Designing a nanobody against a Hydrogenophaga tautomerase

The target is a tautomerase family protein from Hydrogenophaga, and the chain shown may be just one domain of it. The binder is a 116-residue nanobody. Nothing here is measured in a laboratory: structures and binding effects alike are computational predictions.

Target sequence: MPIIKFHVPDHPADDQALAQMADRIHEVCVGALQAQPDAIQLLIVPSRVLCGQPVYIEVLYREQPHRNAPVMAQLMQVLAAQSQAVFGATPRIRCIAVDQRLLHALH

Starting nanobody: EVQLVESGGGLVQAGGSLGLSCSASGLTVSSAVMGWYRQAPGKQREFVARILRNGTTYYADTVKGRFTISRDNAKNTVYLQMNSLKPEDTAVYYCSSQELGRGPYWGQGTLVTVSS

Modelled complex:
Amino acid sequence: MPIIKFHVPDHPADDQALAQMADRIHEVCVGALQAQPDAIQLLIVPSRVLCGQPVYIEVLYREQPHRNAPVMAQLMQVLAAQSQAVFGATPRIRCIAVDQRLLHALH
Amino acid sequence: EVQLVESGGGLVQAGGSLGLSCSASGLTVSSAVMGWYRQAPGKQREFVARILRNGTTYYADTVKGRFTISRDNAKNTVYLQMNSLKPEDTAVYYCSSQELGRGPYWGQGTLVTVSS
Repeated sequence: MPIIKFHVPDHPADDQALAQMADRIHEVCVGALQAQPDAIQLLIVPSRVLCGQPVYIEVLYREQPHRNAPVMAQLMQVLAAQSQAVFGATPRIRCIAVDQRLLHALH
Repeated sequence: EVQLVESGGGLVQAGGSLGLSCSASGLTVSSAVMGWYRQAPGKQREFVARILRNGTTYYADTVKGRFTISRDNAKNTVYLQMNSLKPEDTAVYYCSSQELGRGPYWGQGTLVTVSS
């Protein structure tokens, strides 16, 4: 973790734009969240919007003391900028902290 | 078809240095996230180093300051320079690649043995 999902209703942007977005998001996850590089997962999830904003971003992250409101705001600012640049839309963003004691995972 | 072929493994004394190479075909190394992983006998495979498409590098804490990942785009090759080697660095080293929406792809590995 973090796991970041972009729910996007339209045809995806070109691969070069998506690759640049992925690298920028990887950098902010390591730099701001102090995520292990191998723990970052980033997905584009095709969607059909029935109501609400066209781009929805969901972040699942492990709760840690240094991942406070300013750090999460820095991440959301980068995500919003990337959504605007790549998809042409201001996203709705929800960051959801996960307690590791309640997380069951397989690698 | 993507193929990653590691080379440069061998036996080296503790404190020594060794350079690994990963030749890629079926992909362009500058267009993928390239990395090195290692697996010691009886242990899980672990992250060693990563180079992003834009050239940014990351290292596991256990190798930081001793190992350097780099790439030569003209040769389509990724390198791992390993300095100040320790017996704990003994492992099979795997080259990895992650293209957008594809992979990960792995090489067959190259054995590095560090003798005390």

The site comprises the target's helical residues Asp15, Leu18, Ala19, Asp23, His26, Glu27 and Val30, and its loop residues Gln36, Pro37 and Asp38. The nanobody meets it mainly through CDR2, helped by Leu100 in CDR3 and framework residues Tyr37 and Phe47. Numbering runs sequentially along each chain, without an antibody scheme.

Substitutions are always in the nanobody. Each mutant is built from and compared with the parent, meaning the best design so far.

1. Q: What verdict would you give Arg53Asn, Thr56Arg and Tyr58Gln for binding the target? A: Strongly unfavourable; predicted binding plunges. In the parent's CDR2, Arg53 forms a salt bridge with target Asp23, Thr56 hydrogen-bonds to target Glu27, and Tyr58 rests on target His26, Val30 and Pro37. The mutant has no reliable docked structure, and the blame cannot be divided among its substitutions.

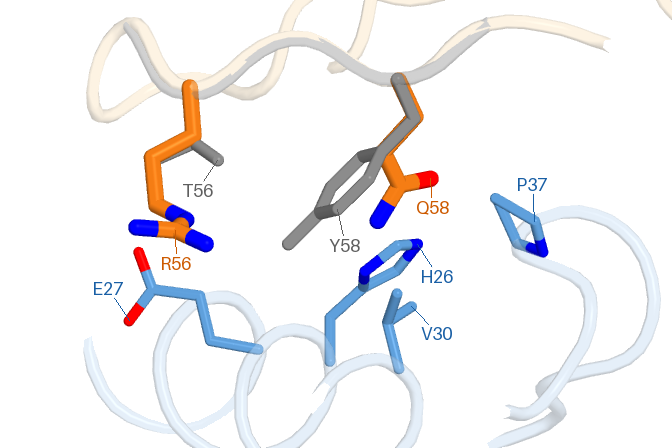
Tyr58Gln and Thr56Arg on the parent's pose near target His26, Glu27, Val30 and Pro37, with old side chains gray, new ones orange and target residues blue. These views use one predicted model apiece and draw its polar contacts as dashes; only those that persist from model to model count as bonds in the text.

2. Q: Is the combination Arg50Lys, Tyr58Thr and Leu100Lys neutral for binding? A: No, it is predicted to be highly detrimental. The parent's Arg50, in CDR2, pairs with target Asp38 and hydrogen-bonds to His26 and the Pro37 backbone, while Leu100 touches target Asp15 and Leu18. Lysine keeps arginine's charge but not its branched donor group, and threonine is much smaller than tyrosine. Any of the changes might explain why no convincing complex emerges.

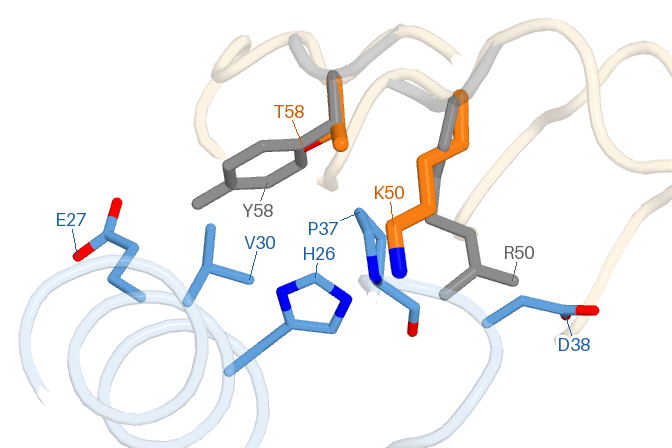
Arg50Lys and Tyr58Thr on the parent's pose, with target His26, Pro37 and Asp38.

3. Q: True or false: Tyr58Trp would cost the nanobody some binding. A: True; much of the predicted binding is lost. This lone substitution leaves the docking uncertain. Tryptophan is aromatic too, but bulkier and without a hydroxyl, so the patch formed by target His26, Val30 and Pro37 seems to need more than just an aromatic ring.

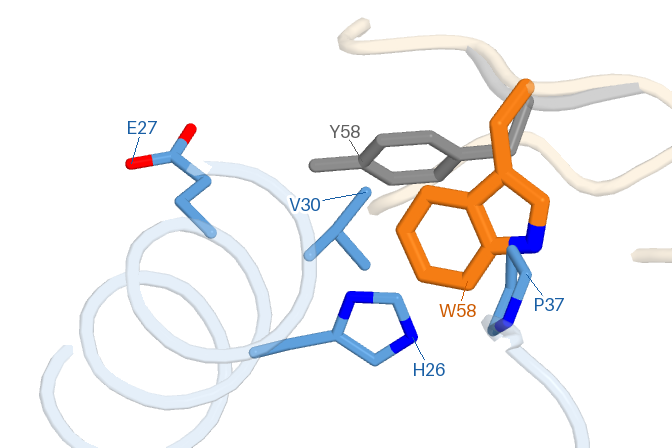
Tyr58Trp on the parent's pose, with target His26, Val30 and Pro37.

4. Q: Is the Val33Ile, Asn54Ser, Tyr58Asn mutant better, worse or the same as the parent? A: Far worse in predicted binding. Val33, in CDR1, only grazes target Asp23, whereas Asn54, in CDR2, hydrogen-bonds to target Glu27 and, through its backbone, to Asp23. No dependable pose is found. Losing the ring at 58 is a plausible cause, though not an isolated one.

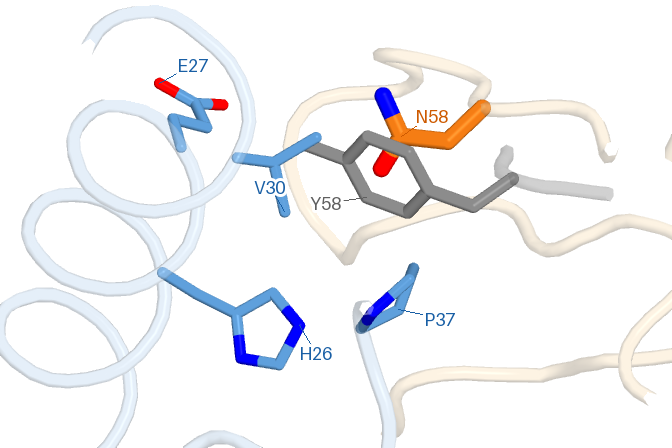
Tyr58Asn beside target His26, Val30 and Pro37.

5. Q: How would you judge Arg50Gly, Asn54Ser and Tyr58Asn? A: Very unfavourable; computed binding falls steeply. Glycine has no side chain to reach target His26 or Asp38, and asparagine offers little to cover Pro37. Thinning both neighbours of the target's loop may be why the model cannot place this mutant with confidence.

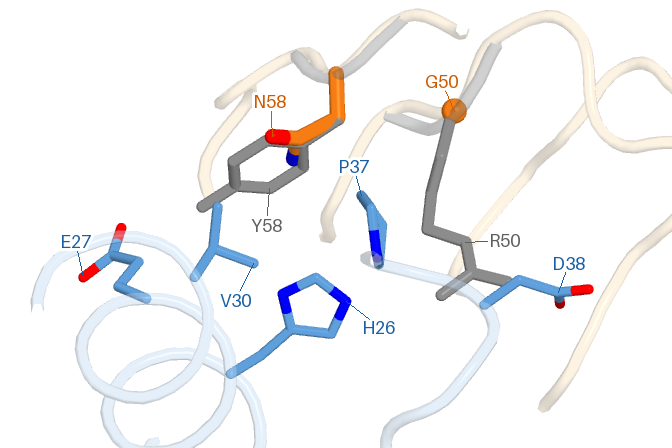
Tyr58Asn and Arg50Gly on the parent's pose, with target His26, Pro37 and Asp38.

6. Q: Are Leu52Phe, Arg53Asn and Tyr58Ser a neutral set? A: No, they are expected to do great harm. The parent's Leu52, in CDR2, lies against target Asp23 and His26. Phenylalanine may crowd that helix, while the other substitutions remove a charge and a ring. Without a trustworthy pose, these remain guesses.

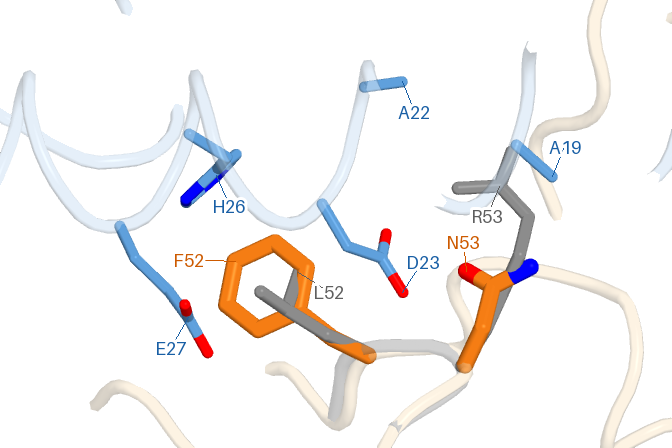
Leu52Phe and Arg53Asn on the parent's pose, with target Ala19, Asp23 and His26.

7. Q: True or false: Leu52Gln, Arg53Gln and Tyr58Leu would cost some binding. A: True, and the predicted loss is large. The docking is again unresolved. Glutamine cannot reproduce Arg53's salt bridge to target Asp23, and leucine, though hydrophobic, lacks the flat face that Tyr58 offers the target.

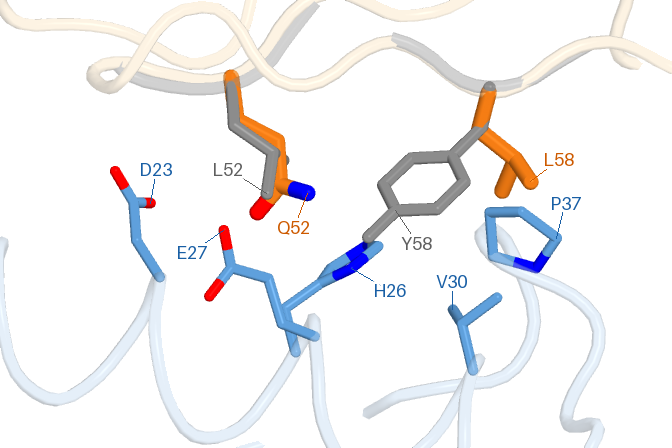
Tyr58Leu and Leu52Gln on the parent's pose, with target Asp23, His26, Val30 and Pro37.

8. Q: Is the Leu52Val, Asn54Ser, Tyr58Arg mutant better, worse or the same? A: Much worse, by prediction. The side chains facing target Asp23 get shorter, and a flexible charged one replaces the ring on target Val30 and Pro37. That seems a poor match for nonpolar residues, but there is no credible complex to inspect.

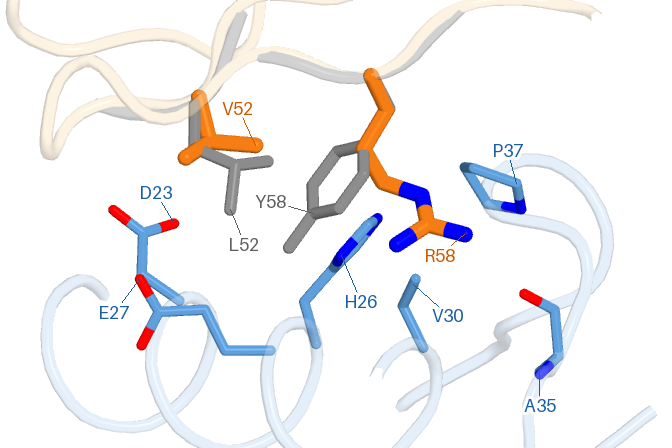
Tyr58Arg and Leu52Val on the parent's pose, with target Asp23, His26, Val30 and Pro37.

9. Q: What verdict would you give Leu100Ile? A: Favourable; predicted binding goes up. Isoleucine keeps leucine's contacts with target Asp15 and Leu18 and adds Ala19. It is the same size but branches nearer the backbone, which appears to fit this stretch of helix better. This mutant becomes the parent.

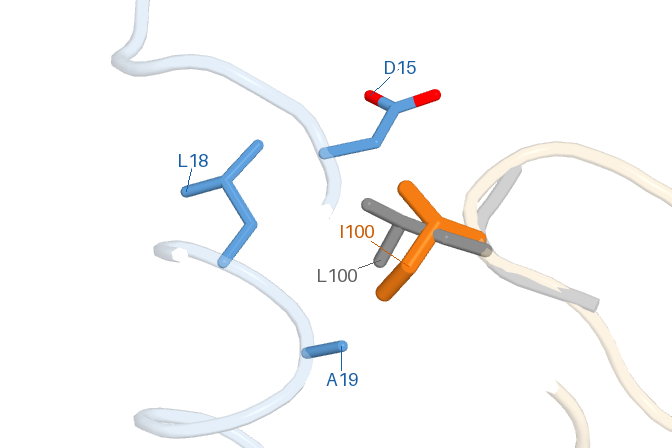
Leu100Ile beside target Asp15, Leu18 and Ala19.

10. Q: Are Val33Ile, Leu52Phe and Asn54Ser neutral together? A: No, they are severely detrimental in the model. All three positions border target Asp23, and the mutant finds no well-defined pose even with Tyr58 intact. Added bulk at 33 and 52 could hold the nanobody off the helix, although neither substitution is tested alone.

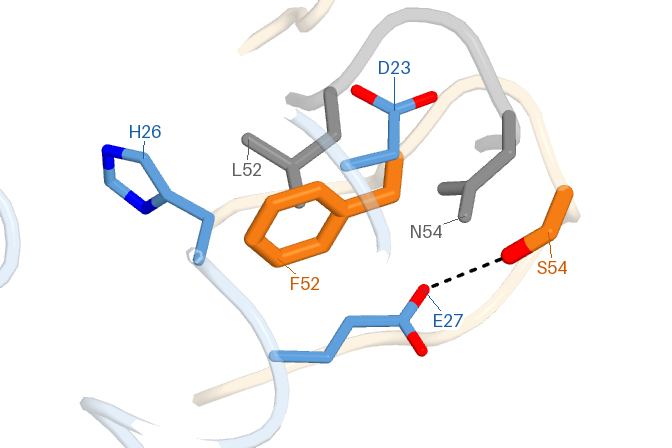
Leu52Phe and Asn54Ser beside target Asp23, His26 and Glu27.

11. Q: True or false: Leu52Phe, Tyr58His and Ile100Val would cost some binding. A: True; predicted binding drops sharply. The parent's side chains here touch the target's helix from Asp15 to Val30, but the mutant's placement is unreliable. A smaller, more polar ring at 58 and a bulkier residue at 52 are both suspects, and valine's effect cannot be separated from theirs.

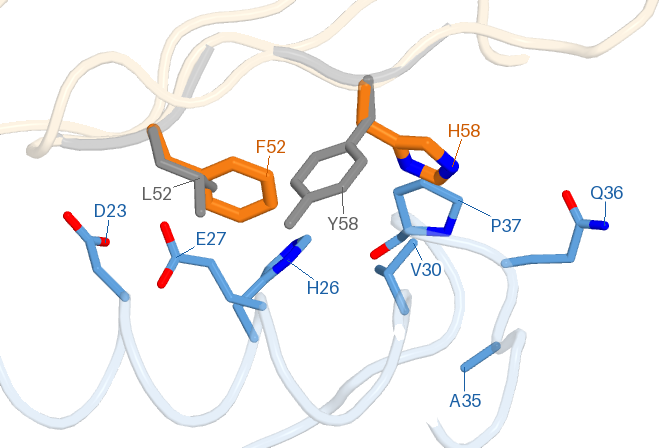
Tyr58His and Leu52Phe on the parent's pose, with target Asp23, His26, Val30 and Pro37.

12. Q: Is the Arg53His, Asn54Ser, Thr56Lys mutant better, worse or the same? A: Better in predicted binding. His53 replaces the salt bridge to target Asp23 with a hydrogen bond, keeping the backbone bond and the packing on Ala19 and Asp23. Ser54 retains its backbone bond to Asp23. The hydrogen bonds from positions 54 and 56 to target Glu27 disappear, with Lys56 leaning against it instead, and the nanobody's Arg50 gains packing on target His26. A snugger overall fit may outweigh the lost polar contacts. All three substitutions pass into the new parent.

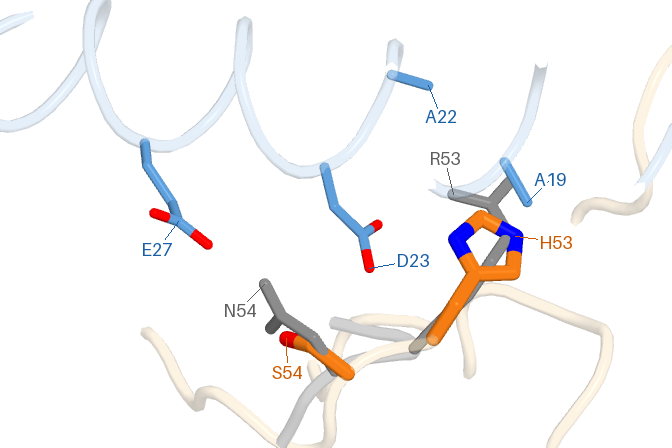
Arg53His and Asn54Ser beside target Ala19, Asp23 and Glu27.

13. Q: How would you rate Val33Asp, Lys56Leu and Tyr58Val? A: Highly unfavourable; expected binding goes far down. The set puts a negative charge near target Asp23, removes a positive one beside target Glu27 and strips away the ring at 58. Each could contribute to the lack of a settled pose.

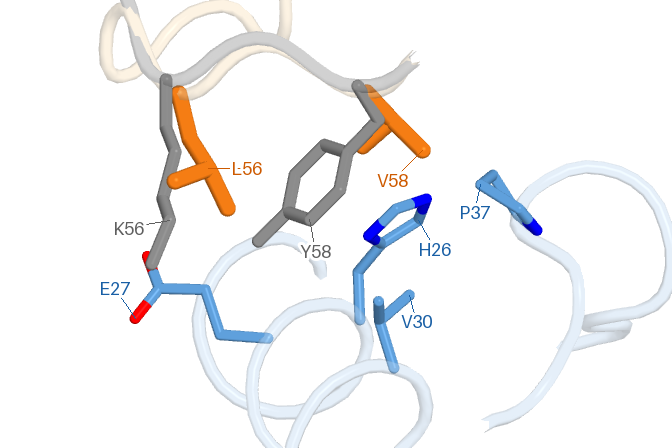
Tyr58Val and Lys56Leu on the parent's pose, with target His26, Glu27, Val30 and Pro37.

14. Q: Are Arg50Met, Leu52Asn and Ile100Val a neutral set? A: No, they are predicted to be beneficial. Met50 gives up arginine's hydrogen bonds and its contact with target His26 but still lies against Pro37 and Asp38. Asn52 touches target Asp23 and no longer His26, and Val100 keeps isoleucine's contacts. The nanobody's His53 gains a hydrogen bond to the backbone of target Ala19. Perhaps slimmer side chains let CDR2 settle more comfortably, though no single substitution can take the credit. This mutant is the new parent.

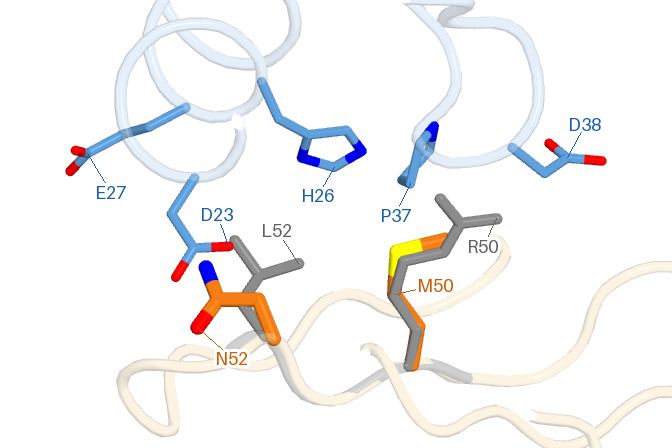
Arg50Met and Leu52Asn beside target Asp23, His26, Pro37 and Asp38.

15. Q: True or false: Asn52Asp, Ser54Val and Val100Leu would cost some binding. A: True; the computed loss is heavy, and no firm pose remains. The parent's Asn52 and Ser54 both contact target Asp23. Aspartate may repel it, and branched valine may strain the CDR2 turn. Returning to leucine at 100 could also sacrifice the contact with target Ala19.

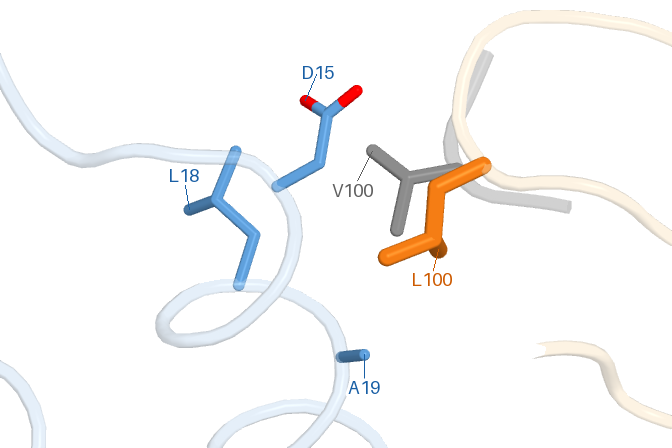
Val100Leu on the parent's pose, with target Asp15, Leu18 and Ala19.

16. Q: Is the His53Leu mutant better, worse or the same? A: Far worse in the prediction. Leucine preserves the packing on target Ala19 and Asp23 and the backbone bond to Asp23, but histidine's other hydrogen bonds to both residues vanish. Ser54 also loses its bond to Asp23, and a new salt bridge from Lys56 to target Glu27 does not compensate. Packing alone appears insufficient at 53.

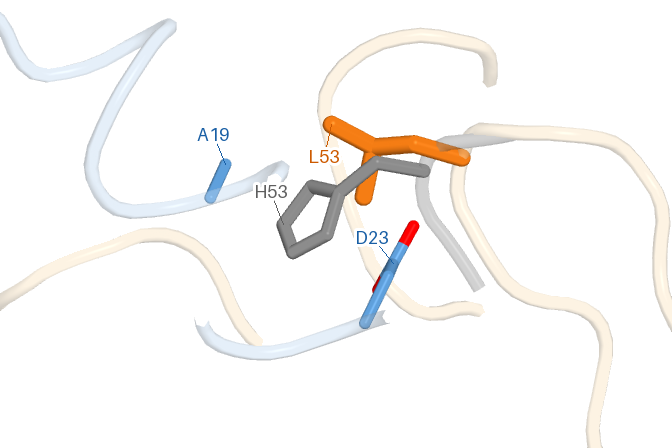
His53Leu beside target Ala19 and Asp23.

17. Q: What verdict would you give His53Arg? A: Unfavourable; predicted binding goes down, though less than with leucine. Arginine restores the salt bridge to target Asp23 and keeps the packing. However, the hydrogen bond to target Ala19 is lost, as are the backbone bonds from positions 53 and 54 to Asp23. In this parent, histidine's compact hydrogen-bond network seems worth more than a charge pair.

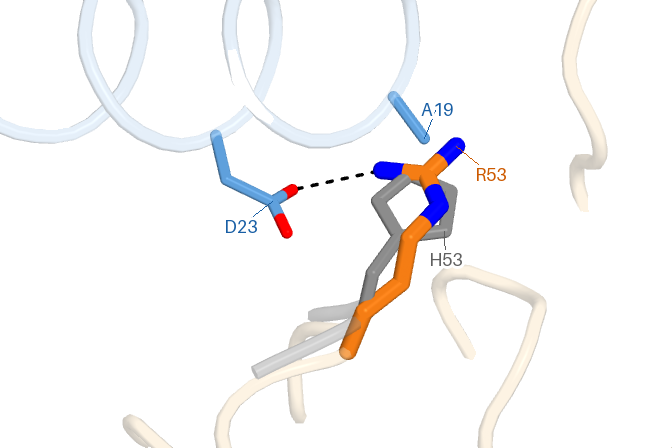
His53Arg beside target Ala19 and Asp23.

18. Q: Are His53Leu, Lys56Asn and Tyr59Val neutral together? A: No, they are predicted to be very damaging, and the docking is doubtful. His53Leu is already costly alone and may be sufficient explanation. Asparagine also removes the charge beside target Glu27, while Tyr59, in CDR2, only brushes target Pro37 in the parent.

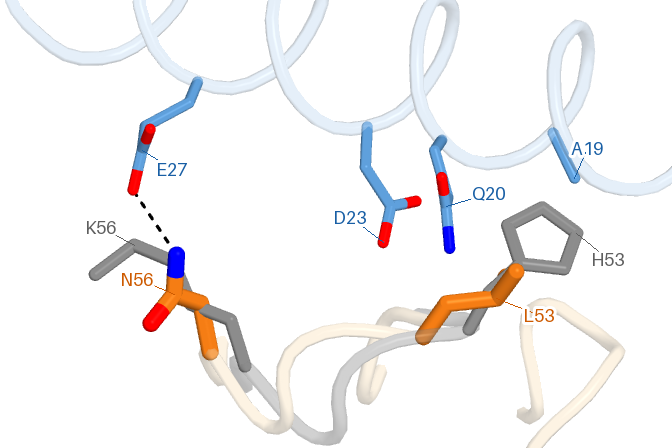
His53Leu and Lys56Asn beside target Ala19, Asp23 and Glu27.

19. Q: True or false: Ser54Thr, Tyr58Trp and Val100Pro would cost some binding. A: True; modelled binding falls a long way, with no persuasive complex. Tyr58Trp is harmful alone in the starting design and probably is here too. Threonine adds a branch near target Asp23, and proline constrains CDR3 where valine meets target Asp15, Leu18 and Ala19.

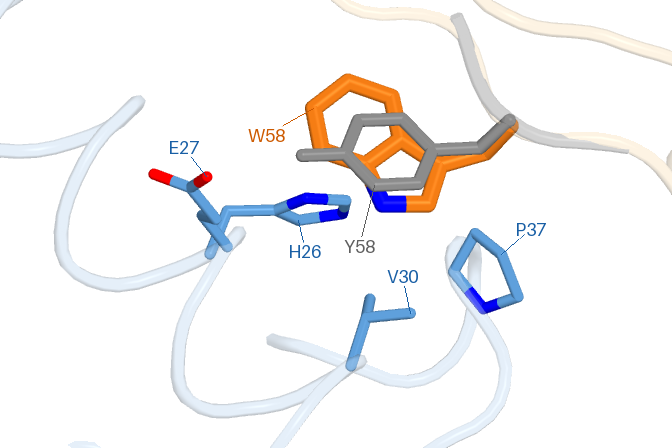
Tyr58Trp on the parent's pose, with target His26, Val30 and Pro37.

The best design overall is mutant 14, which carries Arg50Met, Leu52Asn, Arg53His, Asn54Ser, Thr56Lys and Leu100Val. It is predicted to bind far better than the starting nanobody, and its modelled interface is a confident one.

Final nanobody: EVQLVESGGGLVQAGGSLGLSCSASGLTVSSAVMGWYRQAPGKQREFVAMINHSGKTYYADTVKGRFTISRDNAKNTVYLQMNSLKPEDTAVYYCSSQEVGRGPYWGQGTLVTVSS

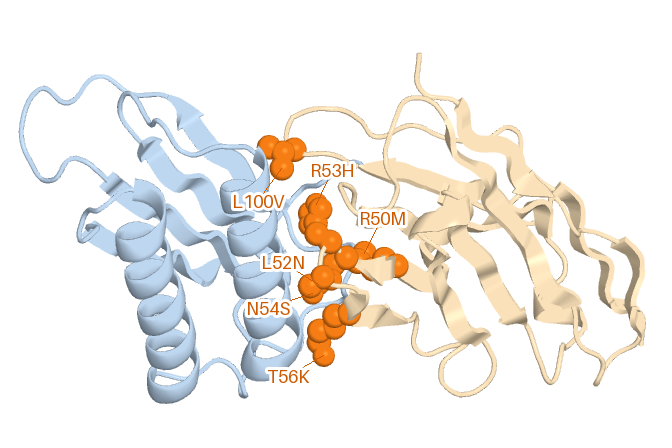
The final complex, with the target pale blue, the nanobody pale orange and side chains that differ from the start as orange spheres.

What does this target want from a binder? The predictions favor tyrosine at 58, lying on target His26, Val30 and Pro37. Every mutant that replaces it fares far worse, although only tryptophan is tested alone. At 53 they favor histidine, hydrogen-bonded to target Asp23 and the Ala19 backbone, over arginine and especially leucine. At 100 they favor a beta-branched hydrophobic residue, isoleucine or valine, against target Asp15, Leu18 and Ala19.

The other preferences are less certain, since they come from grouped substitutions or an untouched residue. Small, uncharged polar side chains at 52 and 54 suit target Asp23, Lys56 sits against target Glu27, and Met50 joins Phe47 on target Pro37 and Asp38. The predictions argue against replacing Tyr58 or His53 and, more tentatively, against phenylalanine at 52 or acidic residues near target Asp23. Although the site is acidic, they appear to reward close fit and well-placed hydrogen bonds more than added salt bridges.